# Editing a minibinder against Clunio marinus CLUMA_CG014367

Target, CLUMA_CG014367 isoform A (possibly a single domain): MFKIFLYCFIHSIIGQSLAQYPLPENGDCDDLCKSSLSVNAKDVLGIWYVAKGTHLFVTSRCIRLNITNIDDNRNLLEKTETIISTGKTIKTEAIMHFFGNGTYVNSYTELEIPMRFEIFHVSDQSLALVLCRECGFFSKNGSGIFLEILTRLPYPKCELVDEMYSTMSGCGVPEDAMVRVDQSDCNNSCS

Starting minibinder, 84 residues: MVIMLVEFKKIKKEELRKFLKSLLKDNPNVLFVIPSIIDGDDPDDYFVKFLFRNREDAEEFLESLQEALEKGKVNVEEVHIYIV

Backbone model:
Amino acid sequence: MFKIFLYCFIHSIIGQSLAQYPLPENGDCDDLCKSSLSVNAKDVLGIWYVAKGTHLFVTSRCIRLNITNIDDNRNLLEKTETIISTGKTIKTEAIMHFFGNGTYVNSYTELEIPMRFEIFHVSDQSLALVLCRECGFFSKNGSGIFLEILTRLPYPKCELVDEMYSTMSGCGVPEDAMVRVDQSDCNNSCS
Amino acid sequence: MVIMLVEFKKIKKEELRKFLKSLLKDNPNVLFVIPSIIDGDDPDDYFVKFLFRNREDAEEFLESLQEALEKGKVNVEEVHIYIV
């Protein structure tokens, strides 16, 4: 006989991030926020920390990505994050598929639903991403748009983070919808 | 936006995958789902993050999930559900 445990988590973090975003009524990610960059799989390799992002990251701290190359168009993405409510560290694995433009698609090994990303900035220090989840076949209520600002250092200067947000500001997600990720006291390894 | 975190304890990977696909097919208002493993724990334990547009959609999904679990649609020892 299995057991079900339900935790109704009313936490101050939830109360502080009660901002509810009206989702766009149009559900086509190609129309909402598309990058004009040309990006190769090798441009994004190595260690990244999530410095700031939309509500996806309210549950987690110590969010670290390691991106390694598979071939000309594909990378392996390994992400670790610590869930604040449980203290557990989880690991997520995906294959990143690149097309030579500003778009890549993550394929997660456990599910076949692809997740589409647009890269708005890439340099040796920072990476600005937009995740657009299209509600097409499952829902006609539009798209979910999520921002991620990634940096090589866990504690980037505020000016860098602000500059990265500015590259994505046309996607309709206000800056106060983003949360800073706590990267303190996480890992003793080099970044 | 509402996040639901679900820990499935002692479930086979193939069974979780089939269960999640069936559950998502029946629940089109789930924005996306991210399955993960728990570092250092039993390899048969999984952590799944679900995202919803609002609490109403999350509550509808919760009812669907609980009903499916109670009907024994998946072989699992424990399920822990956190609504954030």

The binder's fourth strand pairs with the target's N-terminal segment, K3 to F9. Its second strand runs alongside target K88 to T92 and reaches a patch around target L56, M115, L131 and F146. All structures and effects on binding are computed, not measured.

Each trial edits the baseline, the best design so far. Edits come in pairs, so explanations are inferences.

## 1. L31→T and E70→D

Set against the baseline, this variant is predicted to bind far worse. Binder L31 rests on target L23 and makes a backbone hydrogen bond to R133, while binder E70 only grazes target F2 and I4. Losing leucine's hydrophobic bulk may matter, but the variant has no reliable pose to inspect.

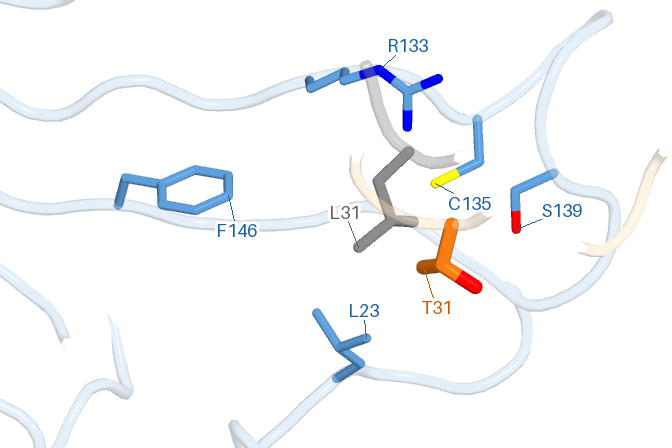
L31→T near target L23 and R133, with the old side chain gray, the new one orange and target residues blue. Throughout, dashed lines are the polar contacts of just the one model drawn; the text goes by what most predictions agree on, which may be fewer bonds.

## 2. P28→Y and R53→F

With these edits, affinity will probably stay put, so the baseline stands. Binder Y28 finds no lasting contact, though proline had little to lose. Binder F53 trades arginine's contacts with target L23 and N141 for packing on Q20, suggesting a tolerant loop position.

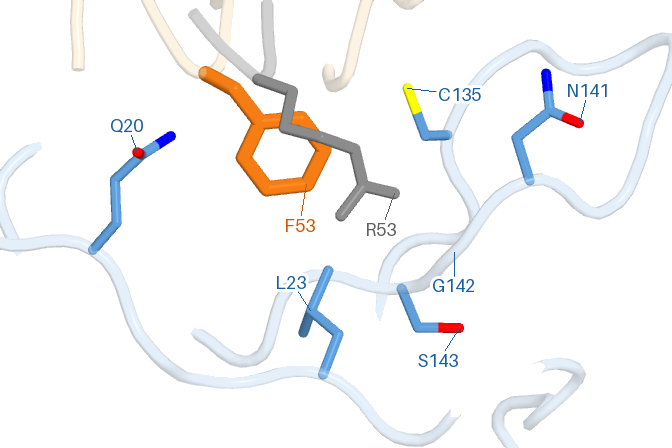
R53→F beside target Q20, L23 and N141.

## 3. S36→T and I81→W

Under these edits, predicted binding is worse. Binder T36 still touches target I90 but, despite its hydroxyl, loses serine's hydrogen bond to T92. Binder W81 loses isoleucine's backbone pairing with target F5 and Y7 and its packing on L6, perhaps because the large ring fits poorly.

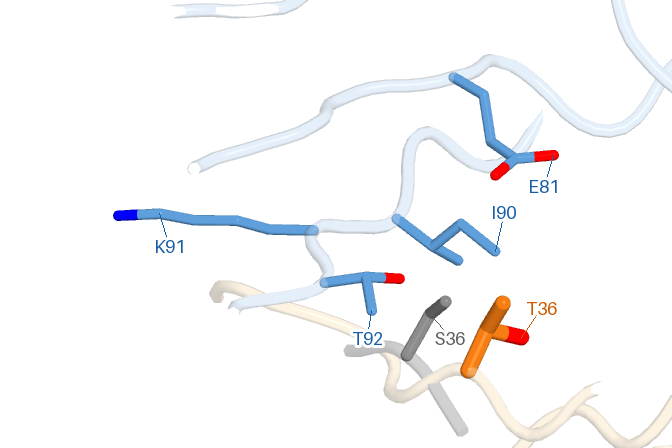
S36→T beside target I90 and T92.

## 4. E7→R and S36→V

This variant's modelled binding is far inferior to the baseline's. Binder R7 replaces a salt bridge to target K88 with a positive charge facing that lysine. Binder V36 stays on target I90, but its side chain cannot hydrogen bond to T92.

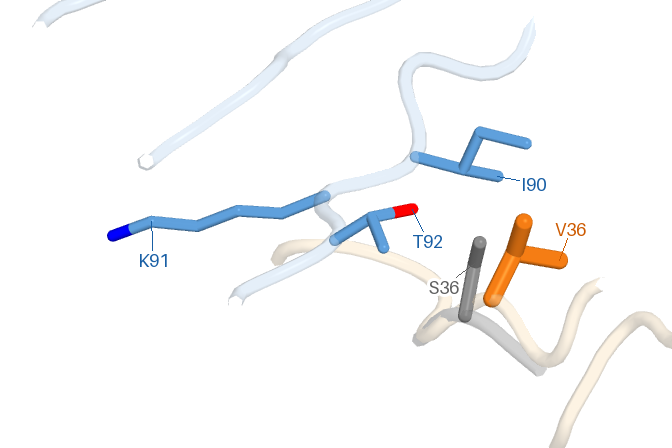
S36→V beside target I90 and T92.

## 5. K13→M and E78→D

Affinity is expected to hold steady with these edits, and neither is kept. Binder M13 gives up lysine's packing and salt bridge with target E110, which therefore seem dispensable here. Binder D78, though shorter than glutamate, still lies against target F5.

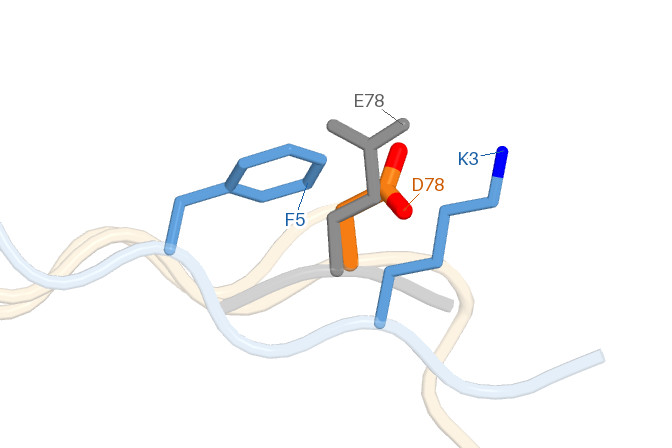
E78→D near target K3 and F5.

## 6. S36→M and R53→Q

Under this pair, computed binding is worse. Binder M36 keeps the contact with target I90 and loses the T92 hydrogen bond. Binder Q53 only brushes target Q20 and L23. Since R53→F was tolerated in trial 2, position 36 is the likelier cause.

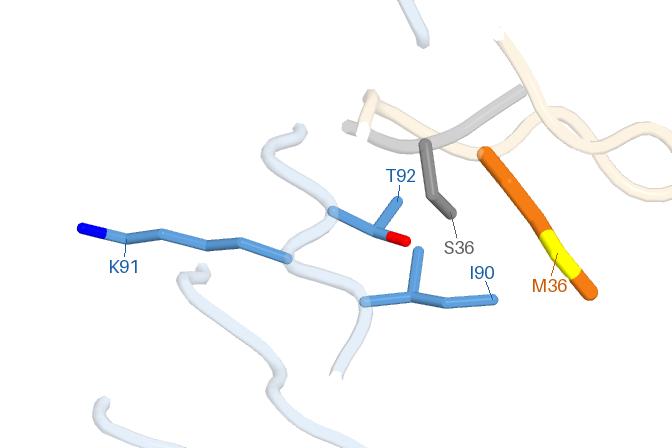
S36→M beside target I90 and T92.

## 7. L5→E and Y82→F

Against the baseline, this variant's predicted binding is superior, and both edits carry forward. Binder E5 packs on target T59 as leucine did, and adds a hydrogen bond to it. Without tyrosine's hydroxyl, binder F82 keeps target Y7 and exchanges T86 for F9 and T59, a plausible setting for a nonpolar ring. Binder V76 and V79 also gain contact with target F2.

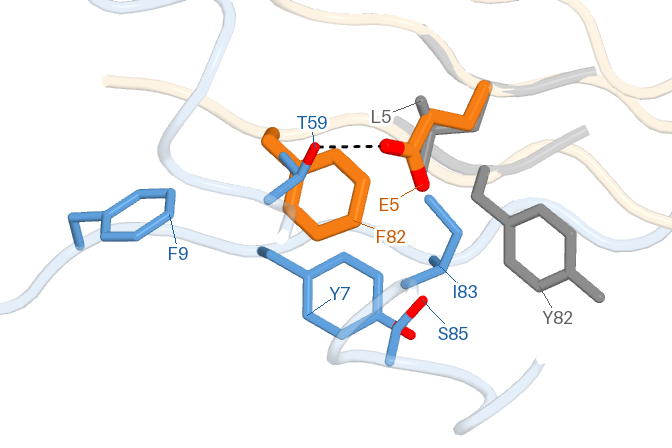
Y82→F and L5→E near target Y7, F9 and T59, with the old binder laid onto the new pose.

## 8. F47→Q and F82→M

With these edits, affinity will probably decrease. Binder F47 spans target I83 and I90, whereas polar Q47 reaches only I90. Binder M82 holds target Y7 but lets go of F9 and T59. Both sites appear to benefit from a ring's broad surface.

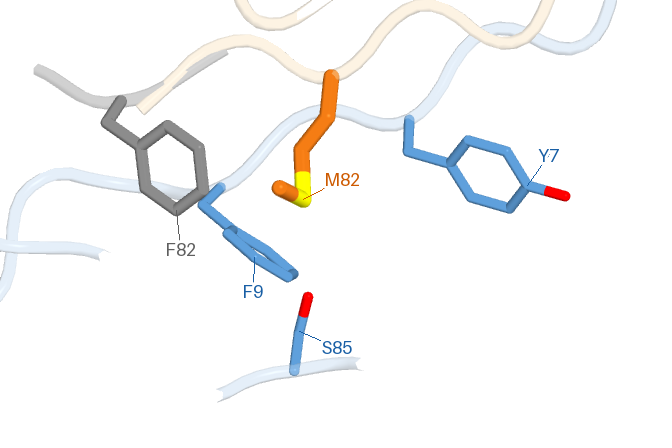
F82→M near target Y7 and F9, with the old binder laid onto the new pose.

## 9. S36→P and Q66→E

Predicted binding is far worse under these edits. Binder E66 touches target F2 just as glutamine did. Binder P36 leaves target I90 and meets T92 without a hydrogen bond. Proline suits strands poorly, which may explain why the pose shifts and binder E7 loses its salt bridge to target K88.

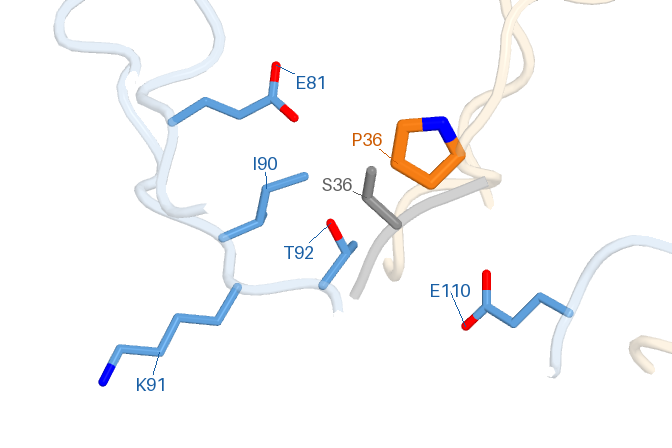
S36→P near target I90, T92 and E110.

## 10. S36→Q and I83→L

This variant is predicted to fall far below the baseline in binding. The longer binder Q36 hydrogen bonds to target E110, abandoning I90 and T92. Binder L83 preserves backbone pairing with target Y7 and F9 and packing on C8, but loses L6.

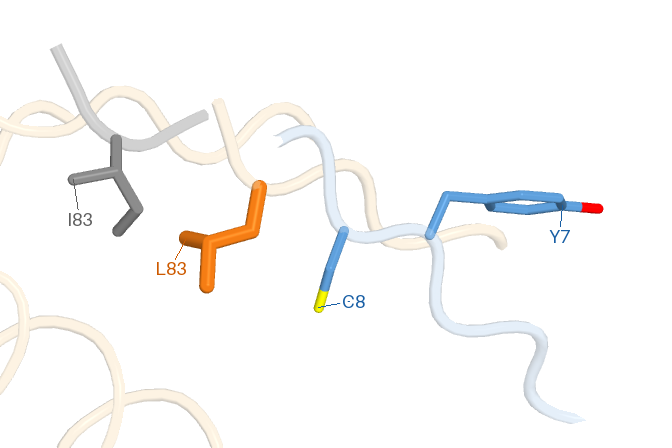
I83→L beside target Y7 and C8, with the old binder laid onto the new pose.

## 11. K13→R and D39→L

With these edits, affinity will probably increase, and the variant becomes the baseline. Binder K13 by now only packs on target E110; arginine adds a salt bridge there and a hydrogen bond to the T109 backbone. Binder L39 forfeits aspartate's salt bridge to target K91 but retains backbone pairing with T89 and packing on T89 and K91. Leucine may suit that lysine's hydrocarbon stem.

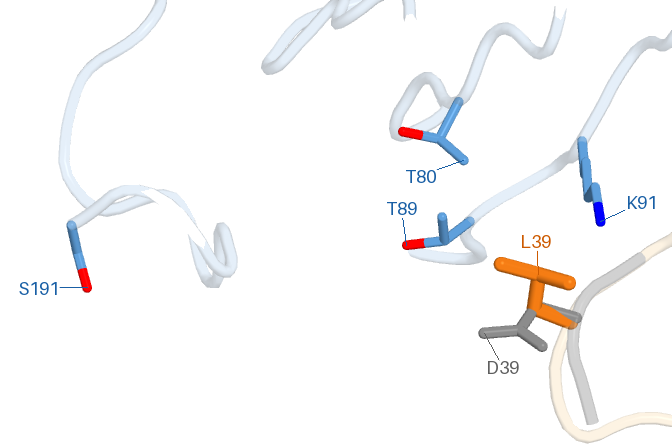
D39→L beside target T89 and K91.

## 12. K9→L and V84→H

Under these edits, modelled binding is about the same, and the baseline stays. Binder L9 removes a positive charge near target K88 but makes no lasting contact. Binder H84 keeps target F9 while swapping H55 and V58 for T59, apparently an even trade.

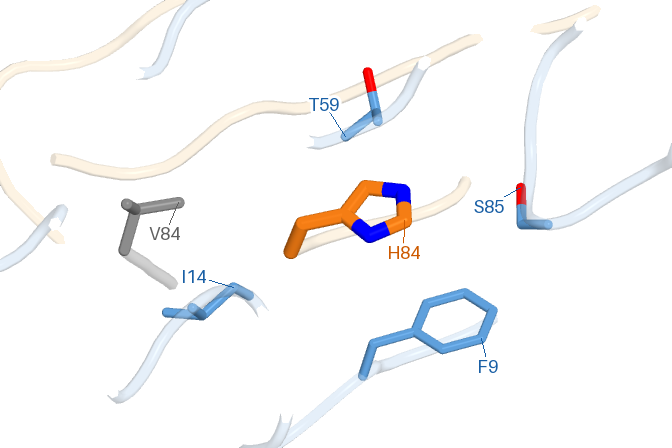
V84→H near target F9 and T59, with the old binder laid onto the new pose.

## 13. E7→D and L39→N

Compared with the baseline, this variant's computed binding is far inferior. Binder D7 keeps its charge but seems too short for the salt bridge to target K88, and binder D41 loses its own bridge to that lysine. Binder N39 stays paired with target T89 but no longer packs on K91.

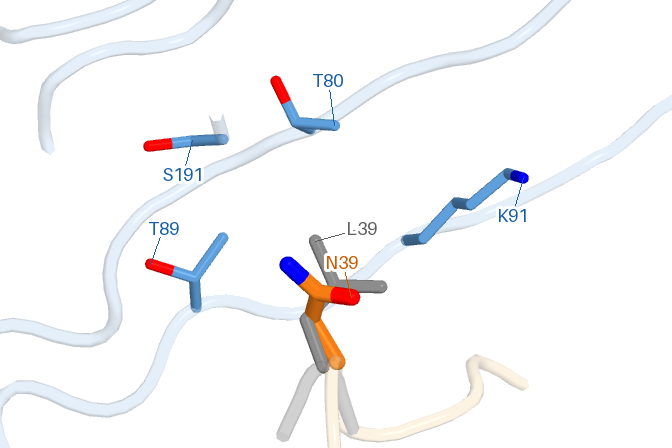
L39→N beside target T89 and K91.

## 14. L20→F and I38→A

Affinity is expected to drop with these edits. Binder F20 touches target L111 as leucine did. Binder A38 lacks the bulk that isoleucine laid against target K88, and neighboring I37 loses its packing on target K91, suggesting a looser fit along this strand.

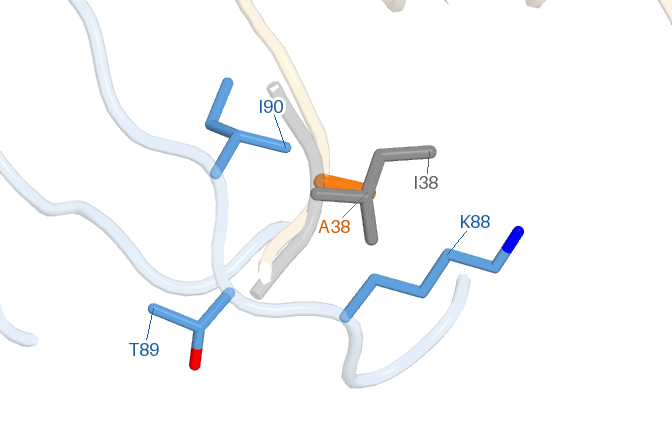
I38→A beside target K88, T89 and I90.

## 15. F32→Y and V84→H

Under this pair, predicted binding is essentially unaffected, so neither edit is kept. Binder Y32 holds target L56, M115 and L131 but loses R133 and F146. Binder H84 packs on target F9, H11 and T59 and hydrogen bonds to H11. The changes may offset each other or matter little.

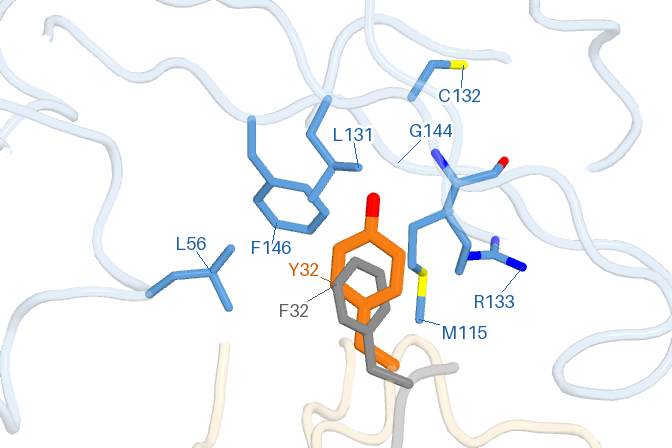
F32→Y among target L56, M115, L131, R133 and F146.

## 16. E5→K and S36→N

This variant's predicted binding is far inferior to the baseline's. The edits reverse the charge of binder E5, which hydrogen bonds to target T59, and enlarge binder S36, which does so to target T92. No trustworthy pose emerges to show which matters more.

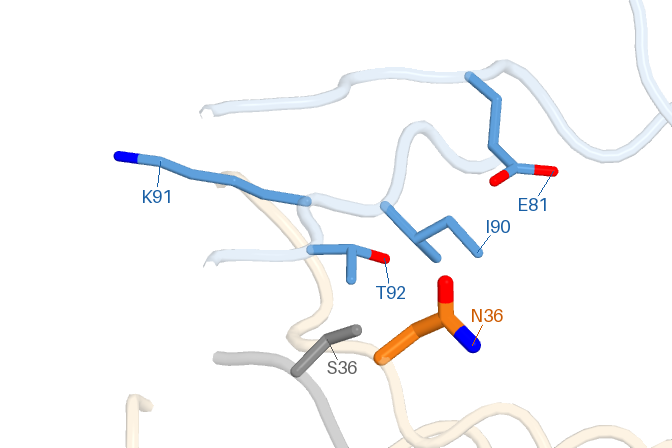
S36→N near target I90 and T92.

## The resulting design

The best design, from trial 11, carries L5→E, K13→R, D39→L and Y82→F. It is predicted to bind far better than the start, with a confidently modelled interface.

Final sequence: MVIMEVEFKKIKREELRKFLKSLLKDNPNVLFVIPSIILGDDPDDYFVKFLFRNREDAEEFLESLQEALEKGKVNVEEVHIFIV

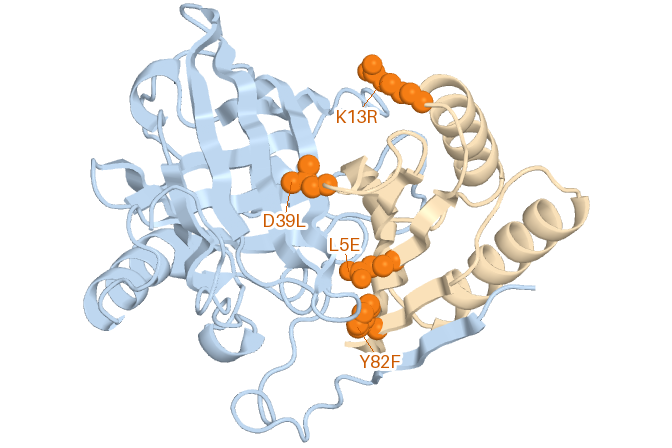
The final complex, with the target pale blue, the binder pale orange and side chains that differ from the start as orange spheres.

## What the target wants

The predictions favor two stretches of backbone pairing: binder 77 to 83 with target K3 to F9, and binder 37 and 39 with target K91 and T89. They favor serine at binder 36, small and able to hydrogen bond to target T92. All six replacements fare worse, although each comes with a second edit.

Facing target K88, the predictions favor glutamate at binder 7 and a bulky hydrophobe at 38. They also favor aromatic rings at binder 32, 47 and 82, for the target's L56 patch, I83/I90 and Y7/F9 respectively. Binder E5 beside target T59, R13 beside E110 and L39 beside K91 all belong to improved pairs, without individual credit. Binder 9, 28, 53, 78 and 84 tolerate some change.

The predictions argue against replacing binder S36, shortening E7 or reversing its charge, and removing hydrophobic surface at 38, 47 or 82. With less certainty, they also disfavor threonine at binder 31 and tryptophan at 81.